# A helical minibinder against a bacterial SCP-2 family protein

The target is a bacterial SCP-2 sterol transfer family protein, or possibly one domain of it.

Target sequence: MRESFTAVLERNRTLAGEFATEPYEVAWAAEARWFVRTLERTGTGTRMRVTTQVSPDGLHWCDLDAEREVAGDLATWESSGFGGWLRLKGTVEGEAGDGAEAAAKVMIYLALKS

Starting binder sequence: MSEREETAAEIAARMLREAKETKDPEEQYVLLLKAKQALEHGRSGESSLAEALEILSEEEVRELYAAYERAAERVRRARRQ

A model of the two together, with the target as the first chain:
Amino acid sequence: MRESFTAVLERNRTLAGEFATEPYEVAWAAEARWFVRTLERTGTGTRMRVTTQVSPDGLHWCDLDAEREVAGDLATWESSGFGGWLRLKGTVEGEAGDGAEAAAKVMIYLALKS
Amino acid sequence: MSEREETAAEIAARMLREAKETKDPEEQYVLLLKAKQALEHGRSGESSLAEALEILSEEEVRELYAAYERAAERVRRARRQ
């Protein structure tokens, strides 16, 4: 039987500086699609950049793809060539120096299909 | 002896029990992650809702999430520094 499930990895989480999402076990899935919904942005010129990471054990991570900017109110992309576990690792930074007040409140979904 | 397929709730309960018995914080964290994921995946499947409630009460589910949050924080703290 084919399965489809959309996990919510981050719910109403405020991200600032460096972050990583909750690891999610995906070994059963063949297809994966990310959604990052930005609910609020704080700070001048606040930008989010992420790299998708893959892991054999949920504890040790390799980059799966190149870093990308997460733009707009709802961003989406696919991941391929994965197995084991997935997460996003990234940063939220502002234009006005060290980014101490730059933040983004998000929902992050991972849509999986076997 | 034949083996029967575990339900999502049975998997979650087993992983939670194993996590309580494990001393290694990283192993405990991964077990709690698996328990949480099994429960969340199974709760979207309607056919096992009644079975899930017979194995894990809502209070036990809240305890699972609380244990997960504590384990996750402990691992994050240890790995950052």
């Amino acid at each position: 039987m084919r399965e489809s499930f959309t996990a919510v990895l981050e719910r109403n989480r405020t991200l600032a500086g460096e972050f990583a999402t909750e690891p999610y076990e995906v070994a059963w899935a063949a297809e994966a699609r990310w959604f990052v919904r930005t609910l609020e942005r704080t700070g001048t010129g606040t930008r989010m950049r992420v790299t998708t990471q893959v892991s054999p054990d949920g504890l040790h991570w390799c980059d799966l793809d190149a870093e990308r900017e997460v733009a707009g109110d709802l961003a989406t992309w696919e991941s391929s060539g994965f197995g084991g576990w997935l997460r996003l690792k990234g940063t939220v930074e502002g234009e006005a120096g060290d980014g101490a007040e730059a933040a983004a409140k998000v929902m992050i979904y991972l849509a999986l299909k076997s | 002896m034949s083996e029967r397929e575990e339900t999502a709730a049975e998997i979650a309960a087993r992983m939670l029990r194993e996590a309580k018995e494990t001393k290694d914080p990283e192993e405990q964290y991964v077990l709690l992650l698996k328990a949480k994921q099994a429960l969340e995946h199974g709760r979207s499947g309607e056919s096992s809702l009644a079975e899930a409630l017979e194995i894990l009460s809502e209070e036990e589910v809240r305890e699972l999430y609380a244990a997960y949050e504590r384990a996750a924080e402990r691992v994050r703290r240890a790995r950052r520094q």

Every structure and outcome described here is a computational prediction, and none has been measured.

## Contacts with target Leu59 and the binder's fourth helix

The first mutant is Tyr29Phe, in helix 2 of the binder, where the tyrosine rests against target Leu59. In terms of predicted binding, it is neither a gain nor a loss, and the starting design remains the current lead. Phe29 only grazes target Pro23, which suggests that neither the hydroxyl group nor the contact with Leu59 contributes much at this stage.

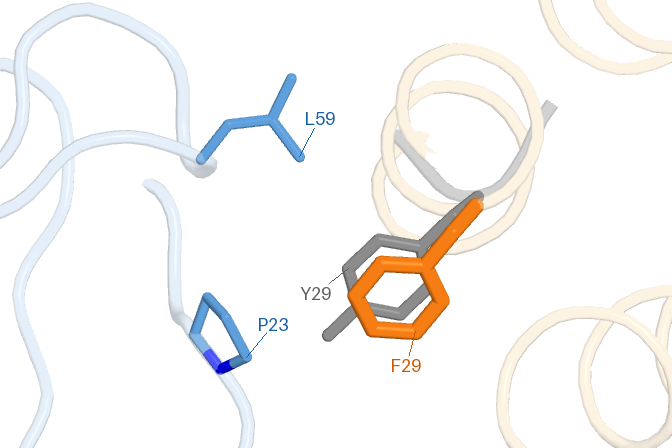
Tyr29Phe beside target Pro23 and Leu59, with the old side chain in gray, the new one in orange and target residues in blue. Throughout, dashed lines are the polar contacts of just the one model drawn; the discussion ignores those that don't recur across predictions.

Glu26Leu, a turn earlier in helix 2, replaces another residue that lies against target Leu59. The model suggests that recognition of the target is essentially unaffected, and the change is not kept. Leu26 touches the same target leucine, so a nonpolar partner seems to offer no more here than the methylene groups of glutamate.

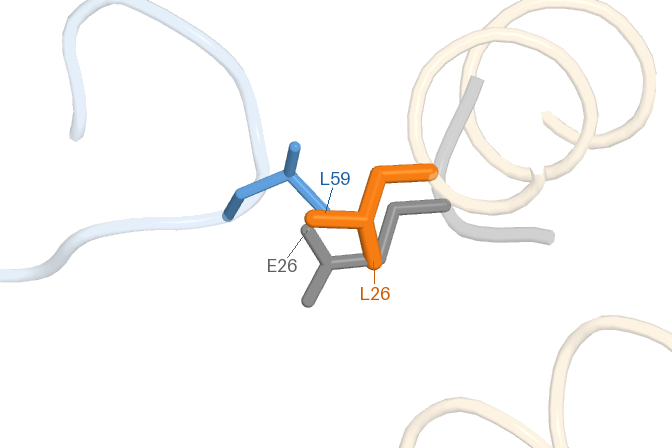
Glu26Leu beside target Leu59.

Ala67Leu enlarges a helix 4 residue that has no stable contact with the target. The binder is now predicted to bind more readily, and this mutant becomes the current lead. Leu67 has no stable target contact either, so the interface does not explain the gain. Better packing among the binder's own helices is one possibility.

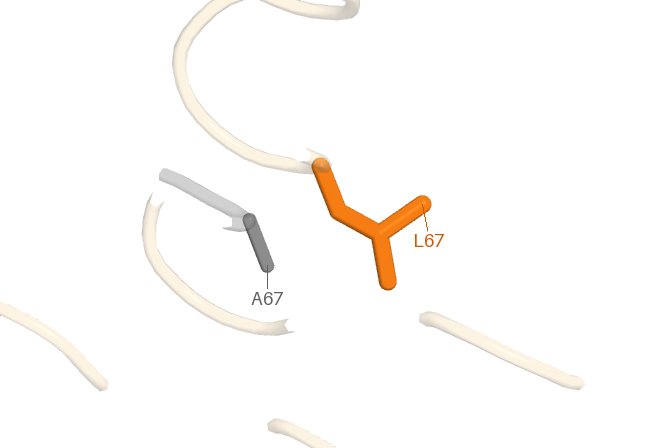
Ala67Leu, with no target residue near enough to be drawn.

Arg79Lys, further along helix 4, replaces an arginine that forms a hydrogen bond with the backbone of target Leu59. Computed target engagement is comparable to that of the current lead, which stays in place. Lys79 keeps the positive charge but only brushes Leu59, so the hydrogen bond appears dispensable.

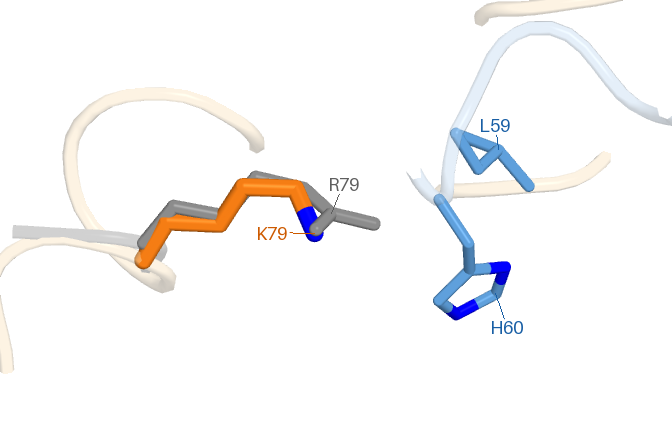
Arg79Lys near target Leu59 and His60.

## The middle of helix 2, facing target Trp85 and the Glu22–Glu25 loop

Val30Lys alters a helix 2 residue that nestles against target Leu59 and Trp85. For predicted binding, this is a large step backward, and Val30 is retained. The mutant cannot be placed reliably on the target, so its contacts are unknown. A likely cause is that a long, charged side chain is costly to strip of water and fit against two hydrophobic residues.

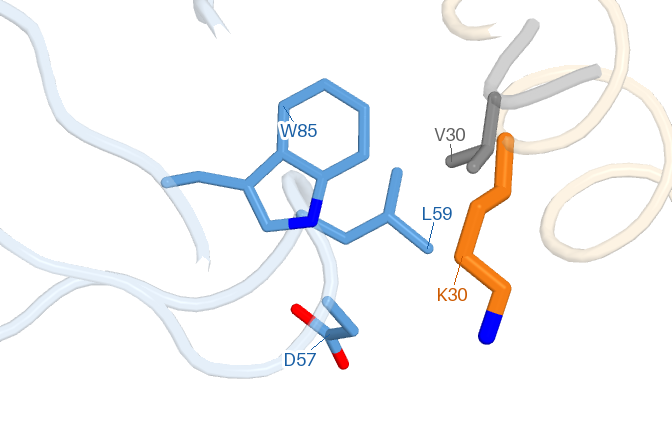
Val30Lys among target Asp57, Leu59 and Trp85.

The next mutant is Glu26Arg/Gln37Glu. In the current lead, binder Glu26 touches target Leu59, while binder Gln37 lies against target Tyr24 and Glu25 and forms a hydrogen bond with the Glu25 backbone. The model suggests that the pair severely hinders recognition, and both changes are dropped. No dependable binding arrangement emerges. Glutamate lacks the hydrogen bond donor of glutamine and would bring a negative charge to an acidic loop. That makes Gln37Glu a plausible cause, although its effect cannot be separated from that of Glu26Arg.

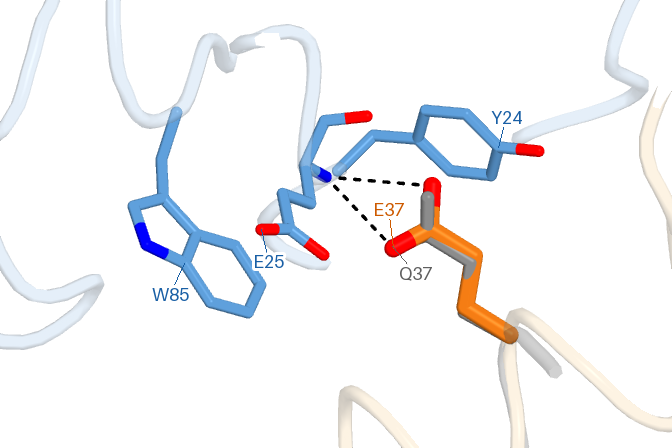
Gln37Glu with target Tyr24, Glu25 and Trp85.

Val30His/Lys36Arg changes the valine that meets target Leu59 and Trp85, together with a lysine that leans on target Glu22 and forms a salt bridge with it. The binder is now expected to bind far less readily, so the current lead stands. Its position on the target is uncertain. Arginine preserves the charge at position 36, whereas histidine puts a larger, polar ring at a hydrophobic site. Suspicion therefore falls on position 30, though neither change is tested alone.

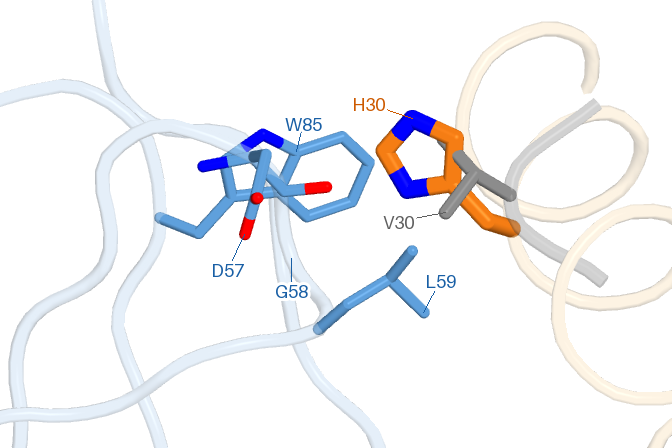
Val30His with target Asp57, Gly58, Leu59 and Trp85.

Leu33Val/Lys34Glu alters two neighbours in helix 2. Leu33 touches target Glu22, Pro23 and Trp85, and Lys34 also lies against Trp85. Predicted engagement is about level with the current lead, and the pair is not carried forward. The shorter Val33 reaches only Glu22, while Glu34 maintains the contact with Trp85.

Other contacts shift as well. Binder Tyr29 gains a hydrogen bond to target Glu22, binder Val30 meets target Gly58, and binder Arg76 comes close to the like charge of target Arg13. Binder Glu26 and Arg79 both let go of target Leu59. These gains and losses may roughly cancel, so a neutral result need not mean an unchanged interface.

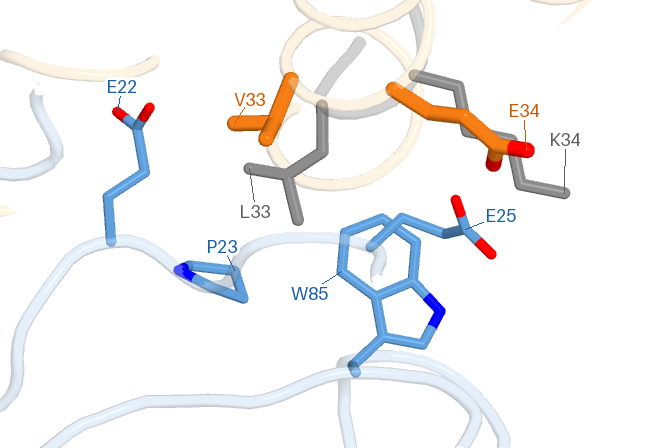
Leu33Val/Lys34Glu facing target Glu22, Pro23, Glu25 and Trp85.

## Contacts with target Phe5 and Trp85, and the binder's periphery

His41Arg, further along helix 2, replaces a histidine that rests on target Phe5. In terms of predicted binding it is an improvement, and it joins Leu67 in the current lead. Arg41 keeps the Phe5 contact, reaches target Trp28 and forms a salt bridge with target Glu3. Arginine probably suits this site because its long chain and flat guanidinium group can lie against aromatic rings while pairing with a carboxylate.

The rest of the interface adjusts too. Binder Tyr29 gains a hydrogen bond to target Glu22, and binder Lys34 meets target Glu25. Binder Gln37 adds a hydrogen bond to the backbone of target Pro23 while ceasing to pack against Glu25. The salt bridge from binder Lys36 to target Glu22 disappears, as does the hydrogen bond from binder Arg79 to target Leu59.

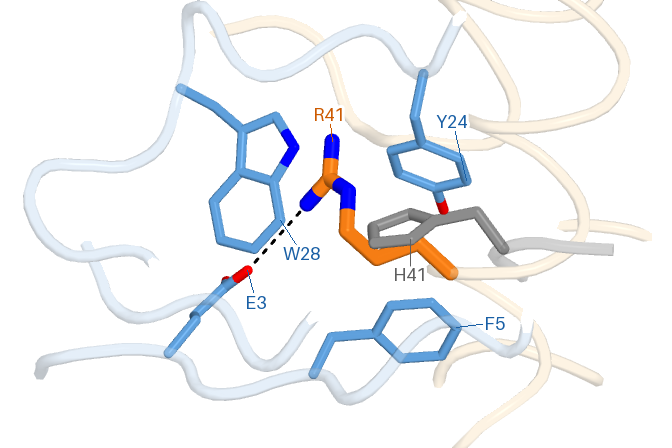
His41Arg with target Glu3, Phe5, Tyr24 and Trp28.

Lys34His/Glu58Pro combines changes in helices 2 and 4 of the binder. Lys34 now touches target Glu25 and Trp85, whereas Glu58 has no lasting target contact. The model suggests that the pair greatly enhances recognition, and both changes enter the current lead. His34 has the same partners as the lysine and Pro58 has none, so no new contact accounts for the gain. The imidazole ring may fit the tryptophan better than a flexible lysine does, and proline may steady the start of helix 4. This mutant does not show how the credit divides.

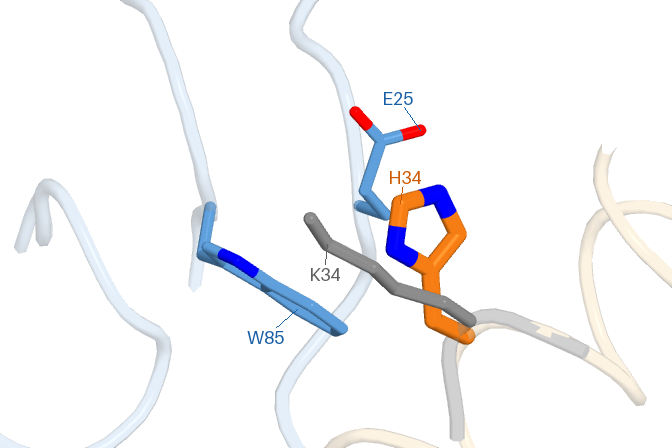
Lys34His against target Glu25 and Trp85.

Met1Val changes the binder's first residue, which lies in a loop and makes no stable contact with the target. The binder is predicted to bind much as before, and Met1 stays. The valine also finds no steady partner, as fits a position outside the interface.

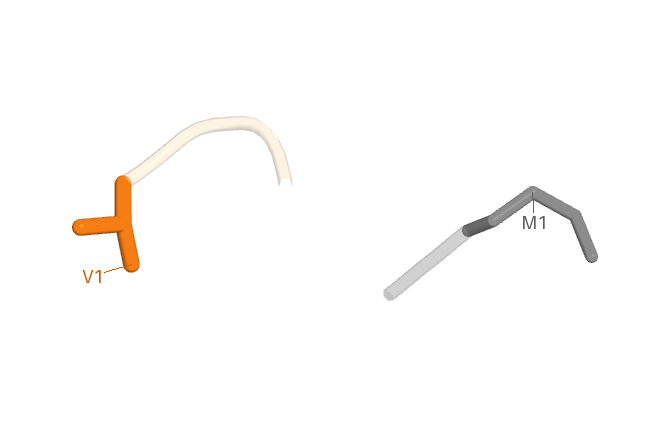
Met1Val, with the old binder superimposed on the new pose and no target residue close enough to show.

Leu33Met/Gln37Gly returns to helix 2. Leu33 sits against target Glu22, Pro23 and Trp85, while Gln37 touches target Tyr24 and forms hydrogen bonds with the backbone of target Pro23 and Glu25. Computed engagement falls far below that of the current lead, and the mutant is set aside. The model settles on no reliable complex. Glycine removes the hydrogen-bonding amide and tends to destabilize helices, either of which could explain the loss. A contribution from the more flexible Met33 cannot be excluded.

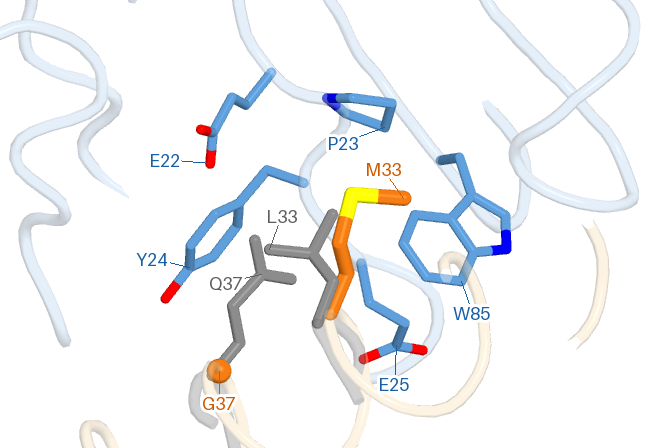
Leu33Met/Gln37Gly with target Glu22, Pro23, Tyr24, Glu25 and Trp85.

Glu21Arg reverses a charge in binder helix 1, at a position with no persistent target contact. For predicted binding it brings neither gain nor loss, and the current lead is unchanged. Arg21 also lacks a stable partner, which suggests that added positive charge does little unless it reaches one of the target's acidic groups.

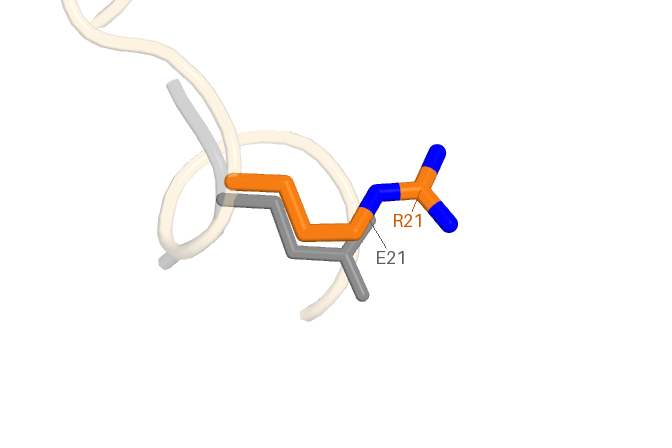
Glu21Arg, with no target residue within drawing range.

Val30Arg/His34Leu changes two binder residues that share target Trp85. Val30 also touches target Gly58 and Leu59, and His34 also touches target Glu25. The model suggests that recognition is badly impaired, and neither change is kept. Arg30 meets target Asp57 and Trp85 but leaves Gly58 and Leu59. Leu34 keeps the histidine's partners, and binder Tyr29 no longer packs against target Glu22. The loss of a compact hydrophobic group at position 30, of the ring at position 34, or of both may be responsible.

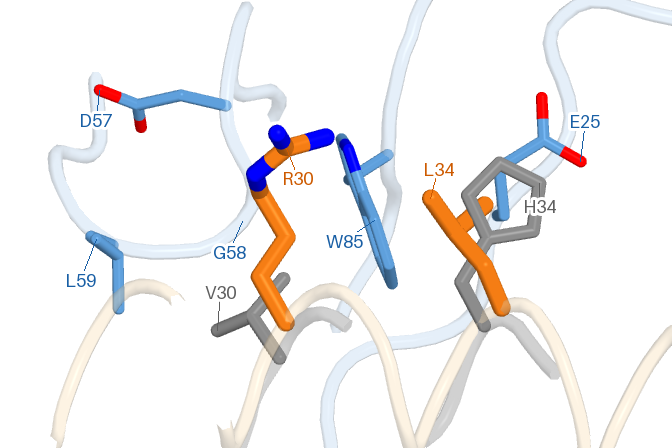
Val30Arg/His34Leu with target Glu25, Asp57, Gly58, Leu59 and Trp85.

Glu54Arg reverses a charge in binder helix 3, where the glutamate has no steady contact with the target. The binder is expected to bind about as readily as before, and Glu54 is retained. The arginine makes no lasting contact either, so the sign of the charge seems unimportant here.

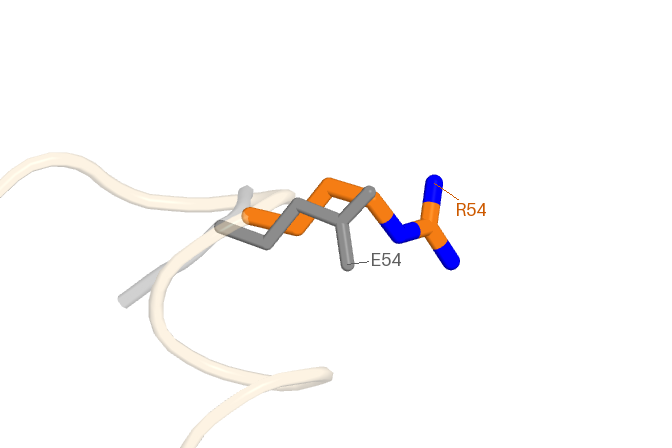
Glu54Arg, with no target residue near enough to appear.

## Binder positions 30, 34 and 41 and the target's aromatic rings

His34Val is a single change to the histidine that lies against target Glu25 and Trp85. Predicted engagement is sharply reduced, and the current lead keeps His34. Val34 still touches both residues, but binder Tyr29 loses its packing against target Glu22, as it does in Val30Arg/His34Leu.

Lysine, histidine, leucine and valine all reach the same two partners from position 34, so contact alone cannot explain the preference. Histidine may do best because it offers both a flat face to the tryptophan and a polar edge to the glutamate. This mutant shows that His34 matters in the model, while leaving the contribution of binder Pro58 open.

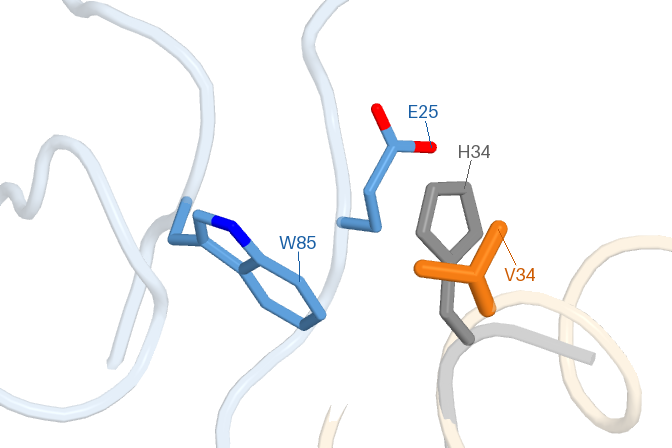
His34Val against target Glu25 and Trp85.

Arg41Asp replaces the binder arginine that pairs with target Glu3 and lies along target Phe5 and Trp28. In terms of predicted binding, it is a large step back from the current lead and is discarded. Asp41 still touches Phe5, rests against target Arg2 in a new salt bridge, and forms a hydrogen bond with target Tyr24. It loses Glu3 and Trp28, however. The new polar contacts apparently cannot make up for those losses and for the cost of placing a short, acidic side chain near aromatic rings and a glutamate.

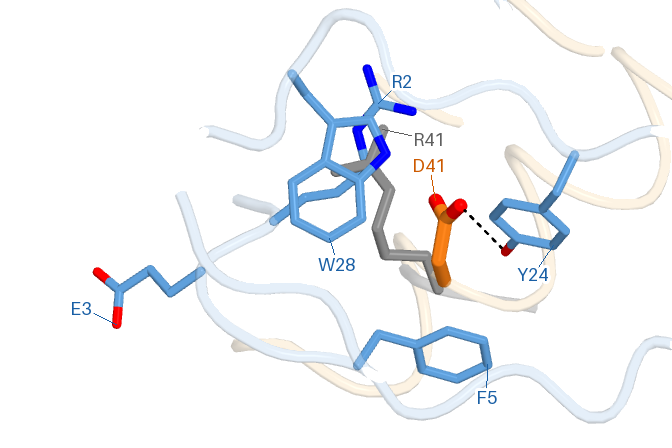
Arg41Asp with target Arg2, Glu3, Phe5, Tyr24 and Trp28.

Val30Ala trims the binder valine that touches target Gly58, Leu59 and Trp85. The model suggests that this hinders recognition, so Val30 stays. Ala30 reaches only Leu59 and probably leaves the hydrophobic site underfilled. The setback is smaller than with Val30Lys, which suggests that the site tolerates a small nonpolar group better than a long, charged one.

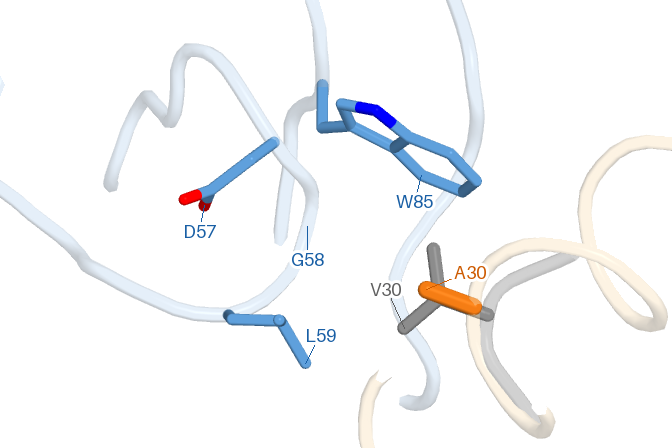
Val30Ala among target Asp57, Gly58, Leu59 and Trp85.

Arg41Val puts a small nonpolar residue in place of the arginine that contacts target Glu3, Phe5 and Trp28. The binder is now predicted to bind less readily, and Arg41 is retained. Val41 keeps both aromatic contacts and binder Glu40 gains a hydrogen bond to target Tyr24, but the salt bridge to Glu3 is gone. Valine costs less than aspartate, which also loses Trp28, so packing and charge pairing both seem to contribute to the advantage of arginine.

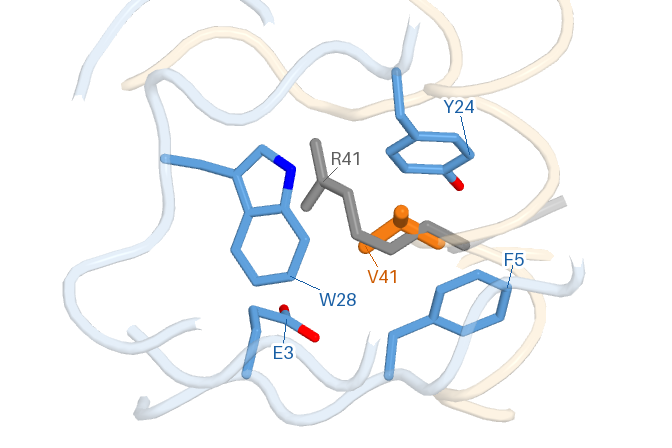
Arg41Val with target Glu3, Phe5, Tyr24 and Trp28.

## The interface as a whole

The best design overall is Lys34His/His41Arg/Glu58Pro/Ala67Leu. It is predicted to bind far better than the starting design, and its interface is modelled with confidence.

Final binder sequence: MSEREETAAEIAARMLREAKETKDPEEQYVLLLHAKQALERGRSGESSLAEALEILSPEEVRELYALYERAAERVRRARRQ

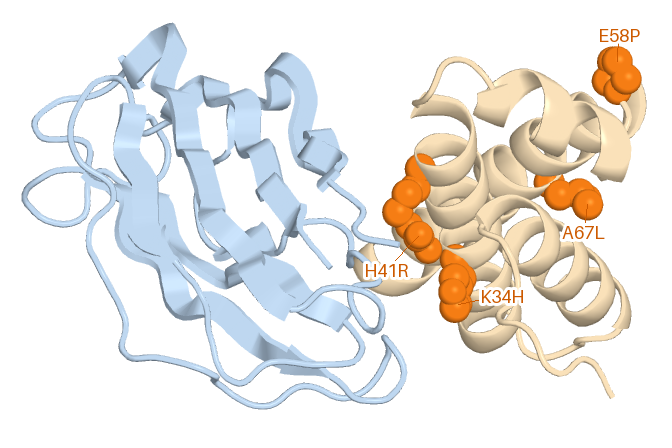
The final complex, with the target in pale blue, the binder in pale orange and the side chains that differ from the start as orange spheres.

The predictions favor a binder that lays one helix across target Trp85 and the Glu22–Glu25 loop, reaching from target Leu59 at one end to target Phe5 at the other. At binder position 30 they favor a compact hydrophobic residue, with valine large enough to span target Gly58, Leu59 and Trp85. At position 34 they favor the polar ring of histidine against target Glu25 and Trp85. At position 41 they favor arginine, which pairs with target Glu3 while covering Phe5 and Trp28.

Binder Gln37 also appears worth keeping for its hydrogen bonds to the target backbone, although that evidence comes only from double mutants. Binder Leu33 supplies central nonpolar packing, with valine tolerated there alongside Lys34Glu. Binder Tyr29 and Tyr68 offer hydroxyl groups to target Glu22, and binder Ser44 touches target Phe5, but their importance in the final design is untested. Binder Leu67, and possibly Pro58, helps without any stable target contact.

The predictions argue against a long, charged side chain or an undersized one at position 30, a small aliphatic residue at position 34, and a short or, especially, acidic residue at position 41. Glutamate and glycine at position 37 are probably best avoided too. Charge reversals away from the interface, at binder positions 21 and 54, bring no predicted benefit.